# Shaping a minibinder for ribosomal RNA small subunit methyltransferase E

The target is ribosomal RNA small subunit methyltransferase E from Pseudomonadota.

Target sequence: MTAPPWFYGPGLKERPAFFDLAPEESRHLAGSRRLRVGDDITVFDGVGTTAAGQVLEMDSRQLKVRVALAGYQSVDEDLPRIHLMSAVPKGDRQSTLLDMATQLGMSDYTPLLCERSTSVPGERAAARWQRIMIEACKQSRRPWIPRIHSATGLKTVTTGKRSVRQMMIVADLTGGRMSQLSALYLDEIVLLVGPEGGFSSAEIDQIHEAGTTLVALGSTVLRTETAAVTLVSATLNFLRGRS

Starting binder: MSDGDEERAETIKRIREYLTVIRMPIKFLERSLREGSMTEEDLKEDVAHLAKAIKEAAELVKKL

Modelled complex:
């Protein structure tokens, strides 16, 4: 049997019995998914809560879909949180990065401003990226949508105060193997990935002075989005192996 | 016919909607238990949700 499709519905904290989907989600339900009254769905709020839903009413003139909700479940966010801080690759590659990293289990994203960065996020970038990550959560059935943070310079990241329960990892060809890490009792792992042209010499010095862990992802040079997705995947796989 | 008939029909519709909410958990509870995803807190919340739906449906029945 095929599991019910997922739809985004913020505002599940009060566990309502009835819920009106936003127009965009209603359009997807009625148009793209071609669901009907009586069909099953899942609604998630993006902060860990899901509910089983059943379509009660569809108003095609107003693009409104009303659902009954029950069977609420709340899932705590997994620890450690995986916070990716990467240079923003151009165009569709950023969309690919966010889509894949979200499906893998990334919890937080920060656009990293580097000396060799070629892209700086515009005012509308966060909204667009949020939509990408919502759709990735629907596909992967993740109830936690990653949080998007403000663009941040590498110096700020590397000189900031860090908790003993936070680890910082950089993808670098000179790094060691992931198996050398000690990940016990961490709240957060920060993953740093540079732009296509790499970090500058000054940036590399900042990274070393910050006491970051350098990890090699392989023997070849990777594009920013490839390195980011690979580092997220390798980190999560390493964490599962220690259970 | 009358405003009373329309109001009664709407009340019956709302009662049926709450009955849907009451019946849904059996289908999904069995799935959640099979998958091992149900916590004690989730169960308590499901029971509270059901109790609220039953109370609301009962209040609507009084209007008939």
């Amino acid at each position: 049997m095929t599991a019910p499709p997922w739809f985004y519905g913020p505002g599940l904290k009060e566990r309502p019995a009835f819920f009106d989907l936003a127009p965009e989600e209603s359009r997807h339900l009625a148009g793209s998914r071609r669901l009907r009254v009586g069909d099953d769905i899942t609604v998630f709020d993006g902060v860990g809560t899901t509910a089983a839903g059943q379509v009660l009413e569809m108003d095609s003139r107003q693009l409104k879909v009303r659902v009954a909700l029950a069977g609420y479940q709340s899932v705590d966010e997994d620890l450690p949180r995986i916070h990716l801080m990467s240079a923003v690759p151009k165009g569709d590659r950023q969309s690919t990065l966010l889509d894949m990293a979200t499906q893998l289990g990334m919890s937080d994203y920060t656009p990293l401003l580097c000396e060799r960065s070629t892209s700086v996020p515009g005012e509308r970038a966060a909204a667009r990226w949020q939509r990408i990550m919502i759709e990735a959560c629907k596909q992967s059935r993740r109830p936690w949508i990653p949080r998007i943070h403000s663009a941040t310079g590498l110096k700020t990241v590397t000189t900031g105060k860090r908790s003993v329960r936070q680890m910082m990892i950089v993808a670098d060809l000179t790094g060691g193997r992931m198996s050398q890490l000690s990940a016990l009792y961490l709240d957060e792992i920060v993953l740093l990935v540079g732009p296509e042209g790499g970090f500058s010499s000054a940036e590399i010095d900042q990274i070393h002075e910050a006491g970051t862990t350098l990890v090699a992802l392989g023997s070849t040079v990777l594009r920013t989005e490839t390195a980011a997705v690979t580092l997220v995947s390798a980190t999560l796989n390493f964490l599962r192996g220690r259970s | 016919m009358s405003d009373g008939d329309e109001e009664r029909a709407e009340t019956i519709k709302r009662i049926r909607e709450y009955l849907t909410v009451i019946r849904m958990p059996i289908k999904f509870l069995e799935r959640s238990l099979r998958e091992g995803s149900m916590t004690e807190e989730d169960l308590k919340e499901d029971v509270a949700h059901l109790a609220k739906a039953i109370k609301e449906a009962a209040e609507l029945v009084k209007k008939l």

All structures and outcomes here come from computer prediction, and real binding may differ.

## The binder's first helix

Round 1 makes the change K27L in the starting binder, which has no reliable pose from which to read contacts. Is this a predicted improvement or a regression?

A regression. The variant also lacks a dependable pose, so contacts cannot explain the result. The starting design remains the parent, the best design so far, on which the next change is made.

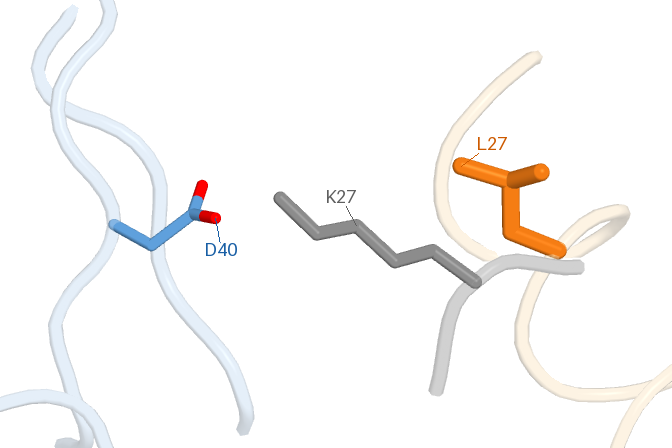
K27L is shown with target D40, with the old side chain gray, the new one orange and target residues blue, as in every close-up. In every panel, a dashed line is a polar contact in that particular model; only those that persist from model to model count as bonds in the text.

Round 2 tries T20V, again with no trustworthy contacts for the old residue. Is the target predicted to be held more firmly?

Yes, more firmly, and this variant becomes the parent. A credible pose appears, with binder V20 against target Q54, L56 and A68. Valine keeps threonine's branched shape but swaps its hydroxyl for a methyl, which probably suits this largely nonpolar strand surface.

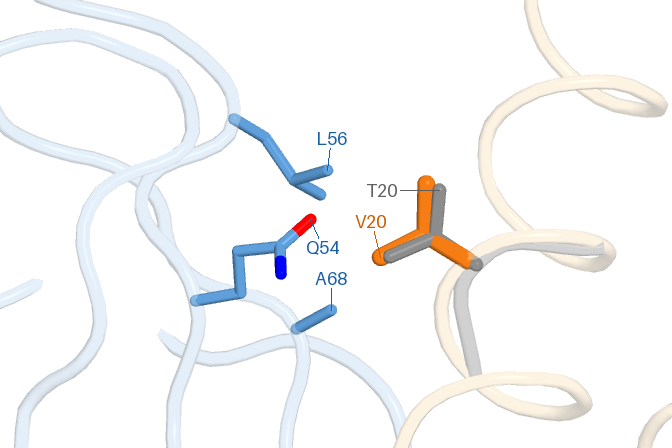
T20V is shown with target Q54, L56 and A68.

Round 3 makes the opposite swap next door, V21T. Binder V21 rests on target A17, F18 and A68. Does the modelled binder become less sticky?

Yes, much less, and V21 stays. The pose is no longer reliable. Burying a hydroxyl among two alanines and a phenylalanine probably costs it its water without supplying a new partner.

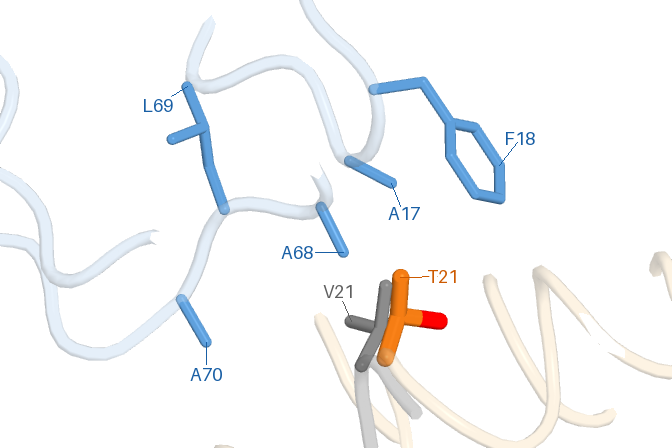
V21T is shown with target A17, F18, A68, L69 and A70.

## The loop and second helix

Round 4 pairs T39P in the binder's loop with K62G in its second helix. Neither old residue keeps contact with the target. Is predicted binding preserved?

No, it is reduced, and the pair is dropped. The new residues make no lasting contact either, so the interface offers no explanation. Glycine may loosen the helix, or proline constrain the loop, but this round cannot separate them.

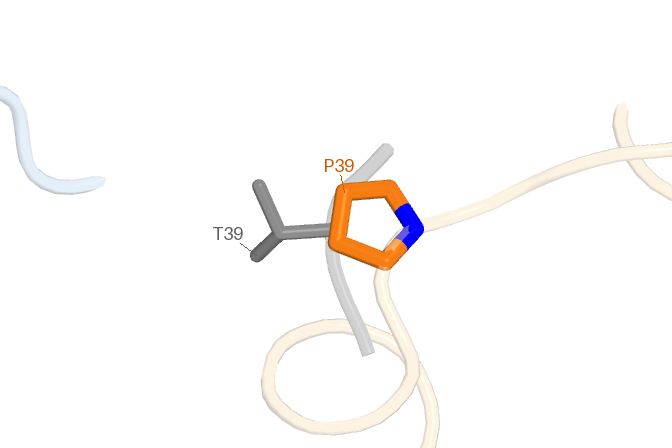
T39P is shown, with no target residue near enough to draw.

Round 5 combines E35D, at the end of the first helix, with D46N in the second. Binder E35 has no persistent contact, and D46 only grazes target G71 and Y72. Does the prediction improve or regress?

It improves greatly, and both changes enter the parent. D35 remains off the interface, while N46 lies against target G71 and hydrogen-bonds to the backbone of G71 and Y72. Elsewhere, binder F28 gains contact with target Q73, binder D42 bonds to the backbone of target S74, and binder H49 meets target R15.

An amide can both donate and accept hydrogen bonds, whereas charged aspartate only accepts, so asparagine plausibly fits exposed backbone better. Still, neither change is tested alone, and the gain belongs to the pair.

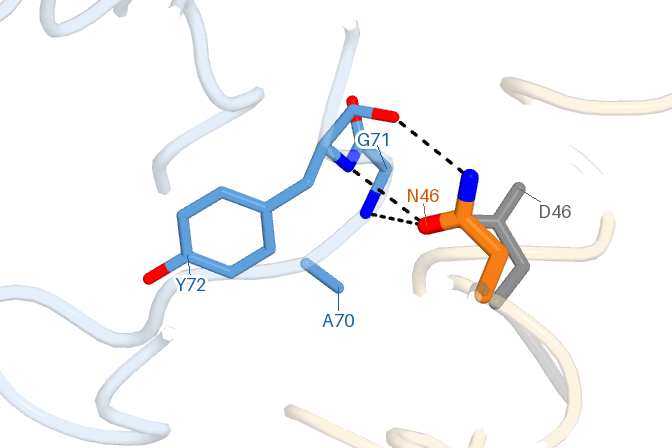
D46N is shown with target A70, G71 and Y72.

Round 6 tries H49Y. Binder H49 hydrogen-bonds to the backbone of target R15 and nestles among R15, A17, A70 and Y72. Would you expect a firmer hold in the model?

No, it is far weaker, and histidine stays. Tyrosine touches the same residues and bonds to the backbone of target P16, A17 and L69 instead of R15. These contacts do not explain the loss, though the longer, hydroxyl-tipped side chain may strain the fit.

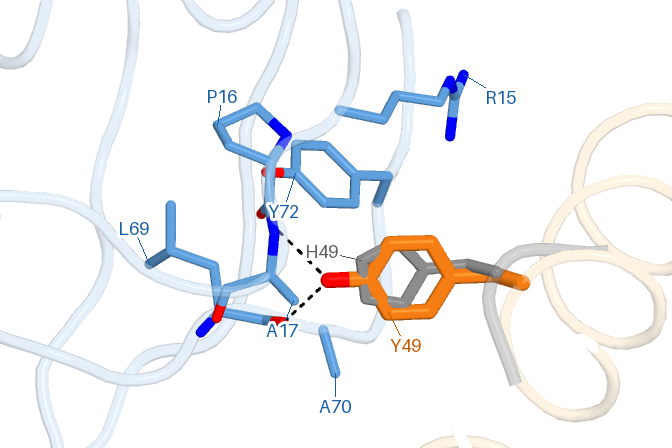
H49Y is shown with target R15, P16, A17, L69, A70 and Y72.

## Along the first helix

Round 7 combines Y18Q and V21N. Binder Y18 leans on target F18, and binder V21 on target A17, F18 and A68. Is the binder predicted to become less sticky?

Yes, far less, and the parent is unchanged. No convincing pose survives. Both changes put polar amides where a ring or hydrocarbon met target F18. Round 3 suggests that polarity at position 21 could suffice, so the share due to Y18Q is unknown.

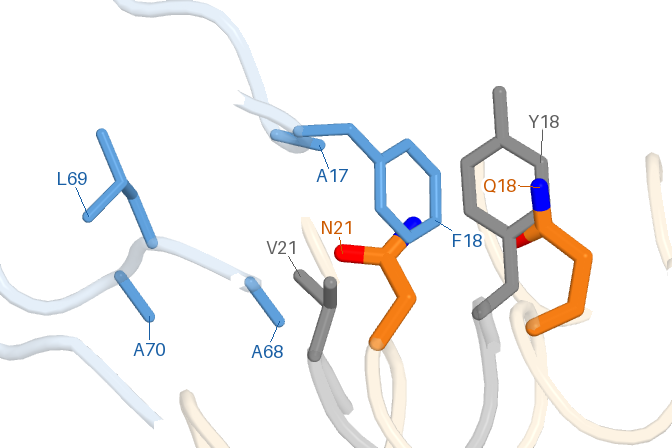
V21N and Y18Q are shown with target A17, F18, A68, L69 and A70.

Round 8 enlarges binder V20, which sits on target Q54, L56 and A68, with V20I. Is computed binding preserved?

Yes, essentially, and with no gain the parent keeps valine. Isoleucine touches target Q54 and L56 but not A68. It is similarly branched and nonpolar, and its extra carbon seems to be tolerated.

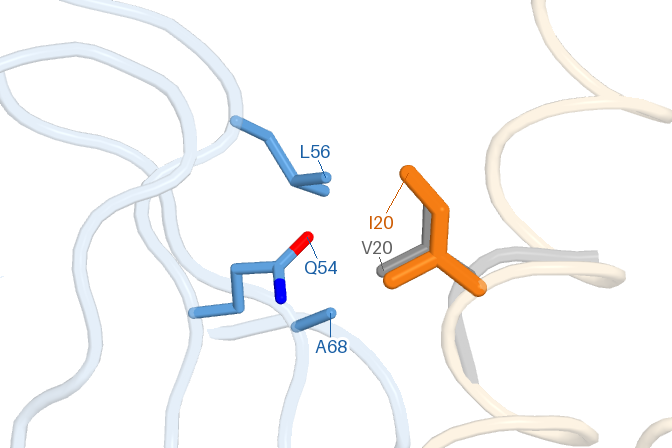
V20I is shown with target Q54, L56 and A68.

Round 9 makes D3E near the binder's N-terminus, where D3 has no regular contact with the target. Is this an improvement or a regression in the prediction?

Neither; it performs on par and is not kept. E3 also stays off the interface, and keeping the same charge there probably alters little.

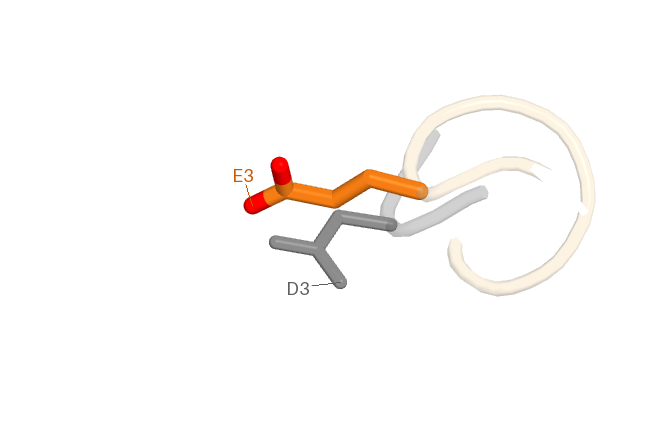
D3E is shown with the old binder laid onto the new pose and no target residue near enough to draw.

Round 10 introduces P25S. Binder P25 sits within the first helix, against target A70. Is the target expected to be bound more firmly?

Yes, much more firmly, and this becomes the parent. Serine only brushes target A70, and binder H49 stops packing against target R15, so added contact is not the explanation. Proline lacks the backbone NH needed for a helical hydrogen bond. Replacing it probably lets the helix form more regularly and seat its neighboring side chains better.

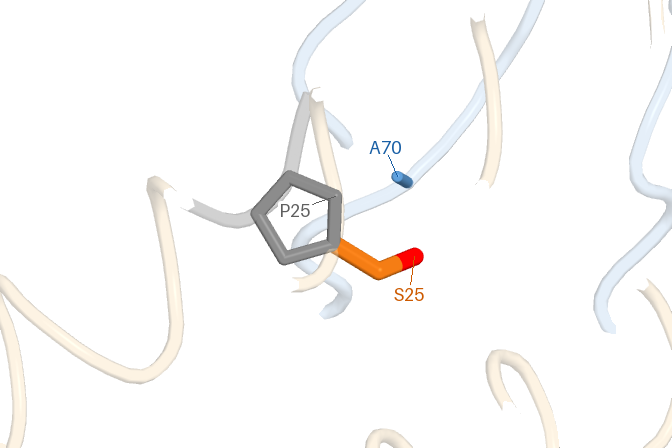
P25S is shown with target A70.

Round 11 tries V20F. In the present parent, binder V20 touches target Q54 and L56. Does the modelled binder lose stickiness?

Yes, a great deal, so valine stays. Phenylalanine reaches target A68 as well as Q54 and L56, yet the extra contact does not help. Since valine and isoleucine both fit, the ring may be too bulky for the helix to lie close to the strands.

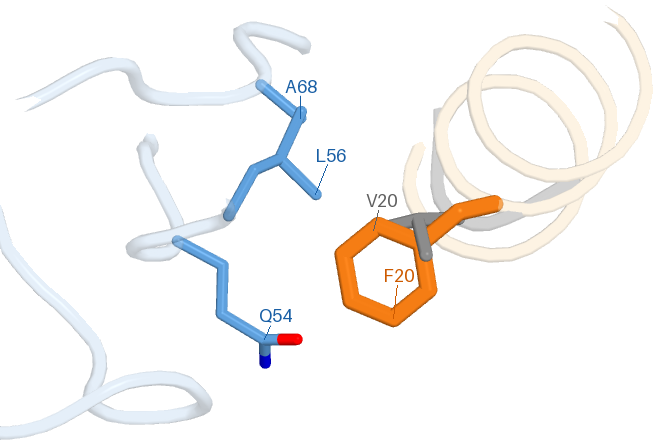
V20F is shown with target Q54, L56 and A68.

## Around the edges of the interface

Round 12 reverses a charge with K13E. Binder K13 forms a salt bridge with target E57. Is binding preserved in the prediction?

Yes, essentially, and the change is not adopted. The salt bridge disappears, and E13 finds no stable partner. The bridge probably contributes little, as is common for charge pairs exposed to water.

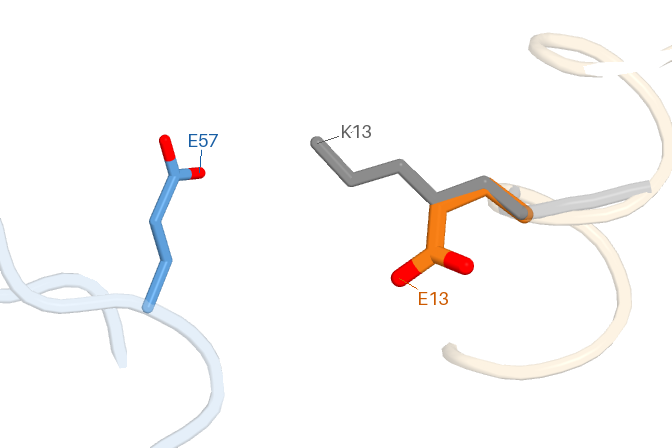
K13E is shown with target E57.

Round 13 pairs D42E and V47A in the second helix. Binder D42 lies against target Q73 and bonds to the backbone of target S74, while binder V47 has no consistent contact. Does computed binding improve or regress?

Neither, and the parent stands. E42 keeps both interactions, and A47 stays off the interface. Binder S37 gains a backbone hydrogen bond to target Q73, binder M38 also touches Q73, and binder N46 packs against target Y72, all without net benefit. Either acid seems able to reach the target backbone.

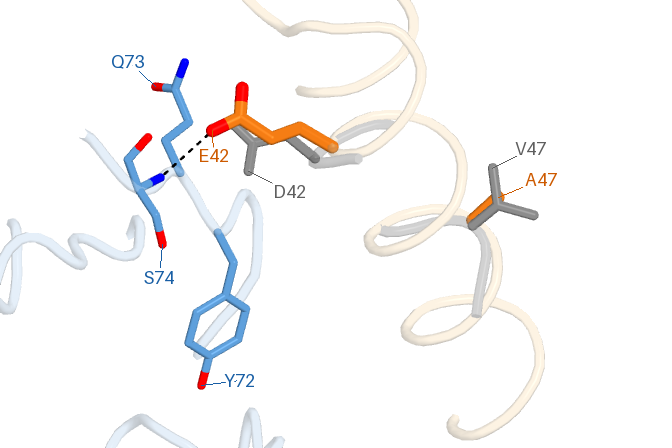
D42E and V47A are shown with target Y72, Q73 and S74.

Round 14 tries H49F. Binder H49 now bonds to the backbone of target R15 and L69 and rests on A17, A70 and Y72. Is the predicted hold any firmer?

No, about as firm, and histidine is retained. Phenylalanine packs against target R15, A17, A70 and Y72 without those hydrogen bonds, and binder N46 loses its bond to target G71. Ring packing may make up the difference. The contrast with tyrosine points to its hydroxyl as the trouble, although that round used an earlier parent.

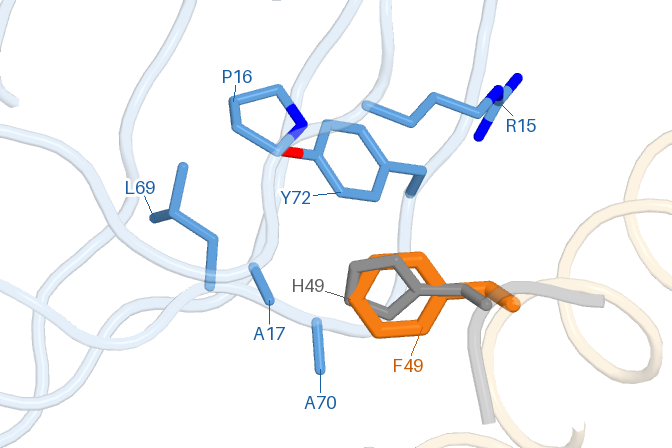
H49F is shown with target R15, P16, A17, L69, A70 and Y72.

Round 15 tests T39P alone. Binder T39, in the loop, still has no sustained contact. Does the binder become less sticky in the model?

No, it is about equally sticky, and T39 stays. Proline makes no sustained contact either, and the loop appears to accommodate it. This casts suspicion on K62G in round 4, though the parent has changed since then.

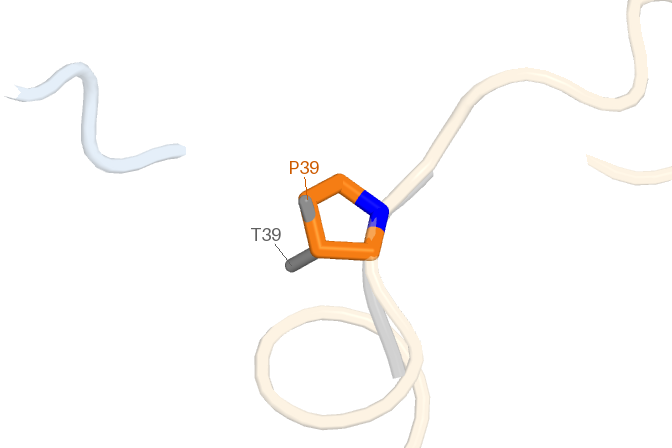
T39P is shown, with no target residue within drawing range.

Round 16 makes K13R, at the binder lysine that pairs with target E57. Is predicted binding preserved?

Yes, essentially, and lysine is kept. Arginine loses the salt bridge and sits near the like-charged target R66. With lysine, glutamate and arginine all on par, charge here appears to matter little.

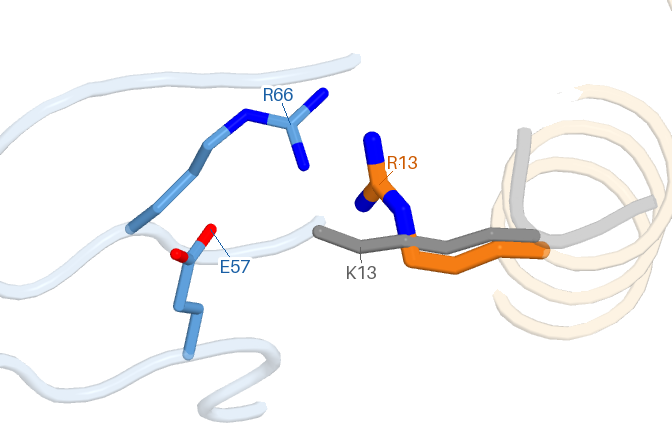
K13R is shown with target E57 and R66.

Round 17 tries E17W. Binder E17 lies on target F18 and L56, forms a salt bridge with target R66, and sits close to the like-charged target E57. Is this a predicted improvement or a regression?

Neither, and the change is not carried forward. Tryptophan spreads over target F18, L56, E57 and R66, while binder V20 regains target A68. Broader packing and relief from repulsion may roughly offset the lost salt bridge.

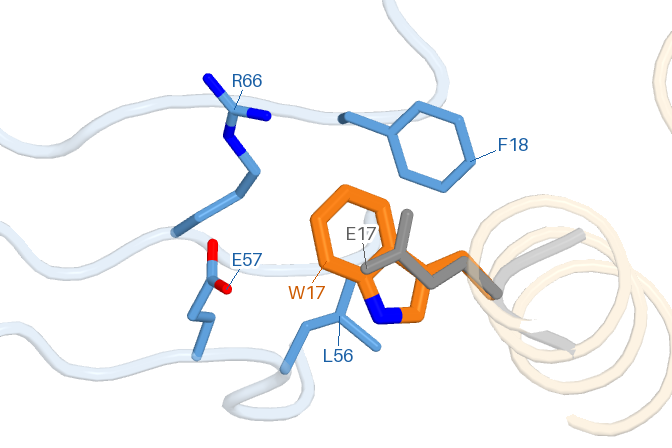
E17W is shown with target F18, L56, E57 and R66.

## What this target wants from a binder

The best design comes from round 10 and carries T20V, P25S, E35D and D46N. It has a confidently modelled interface and is predicted to bind far better than the start.

Final binder: MSDGDEERAETIKRIREYLVVIRMSIKFLERSLRDGSMTEEDLKENVAHLAKAIKEAAELVKKL

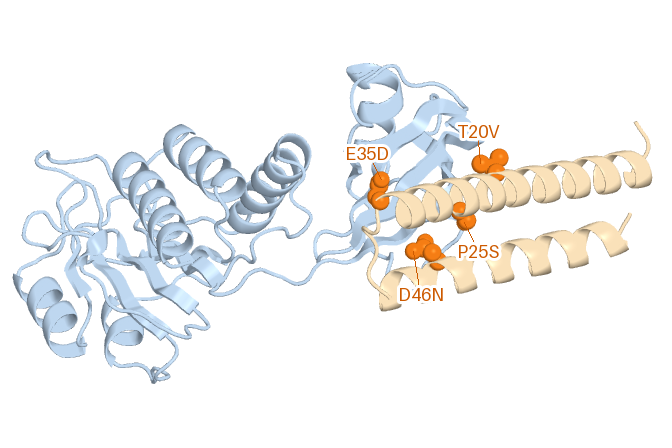
The whole final complex is shown with the target pale blue, the binder pale orange and side chains that differ from the start as orange spheres.

The predictions favor a first helix that lays compact nonpolar side chains on the target's strands: valine or isoleucine at binder position 20, against target Q54 and L56, and valine at 21, against target A17, F18 and A68. Binder Y18, M24 and F28 extend this surface, with M24 covering target A52 to Q54 and A68 to A70, though none is tested alone. Serine is strongly preferred to proline at 25.

On the second helix, the favored design reaches for target backbone, with asparagine at 46 meeting G71 and Y72 and an acid at 42 meeting S74. Position 49 takes histidine or phenylalanine. Binder E45 adds an untested salt bridge to target R15, while the bridges at binder positions 13 and 17 appear replaceable.

The predictions argue against polar side chains at 20 or 21, phenylalanine at 20, proline at 25 and tyrosine at 49. They reward a well-fitting side chain on an unbroken helix more than a longer list of contacts.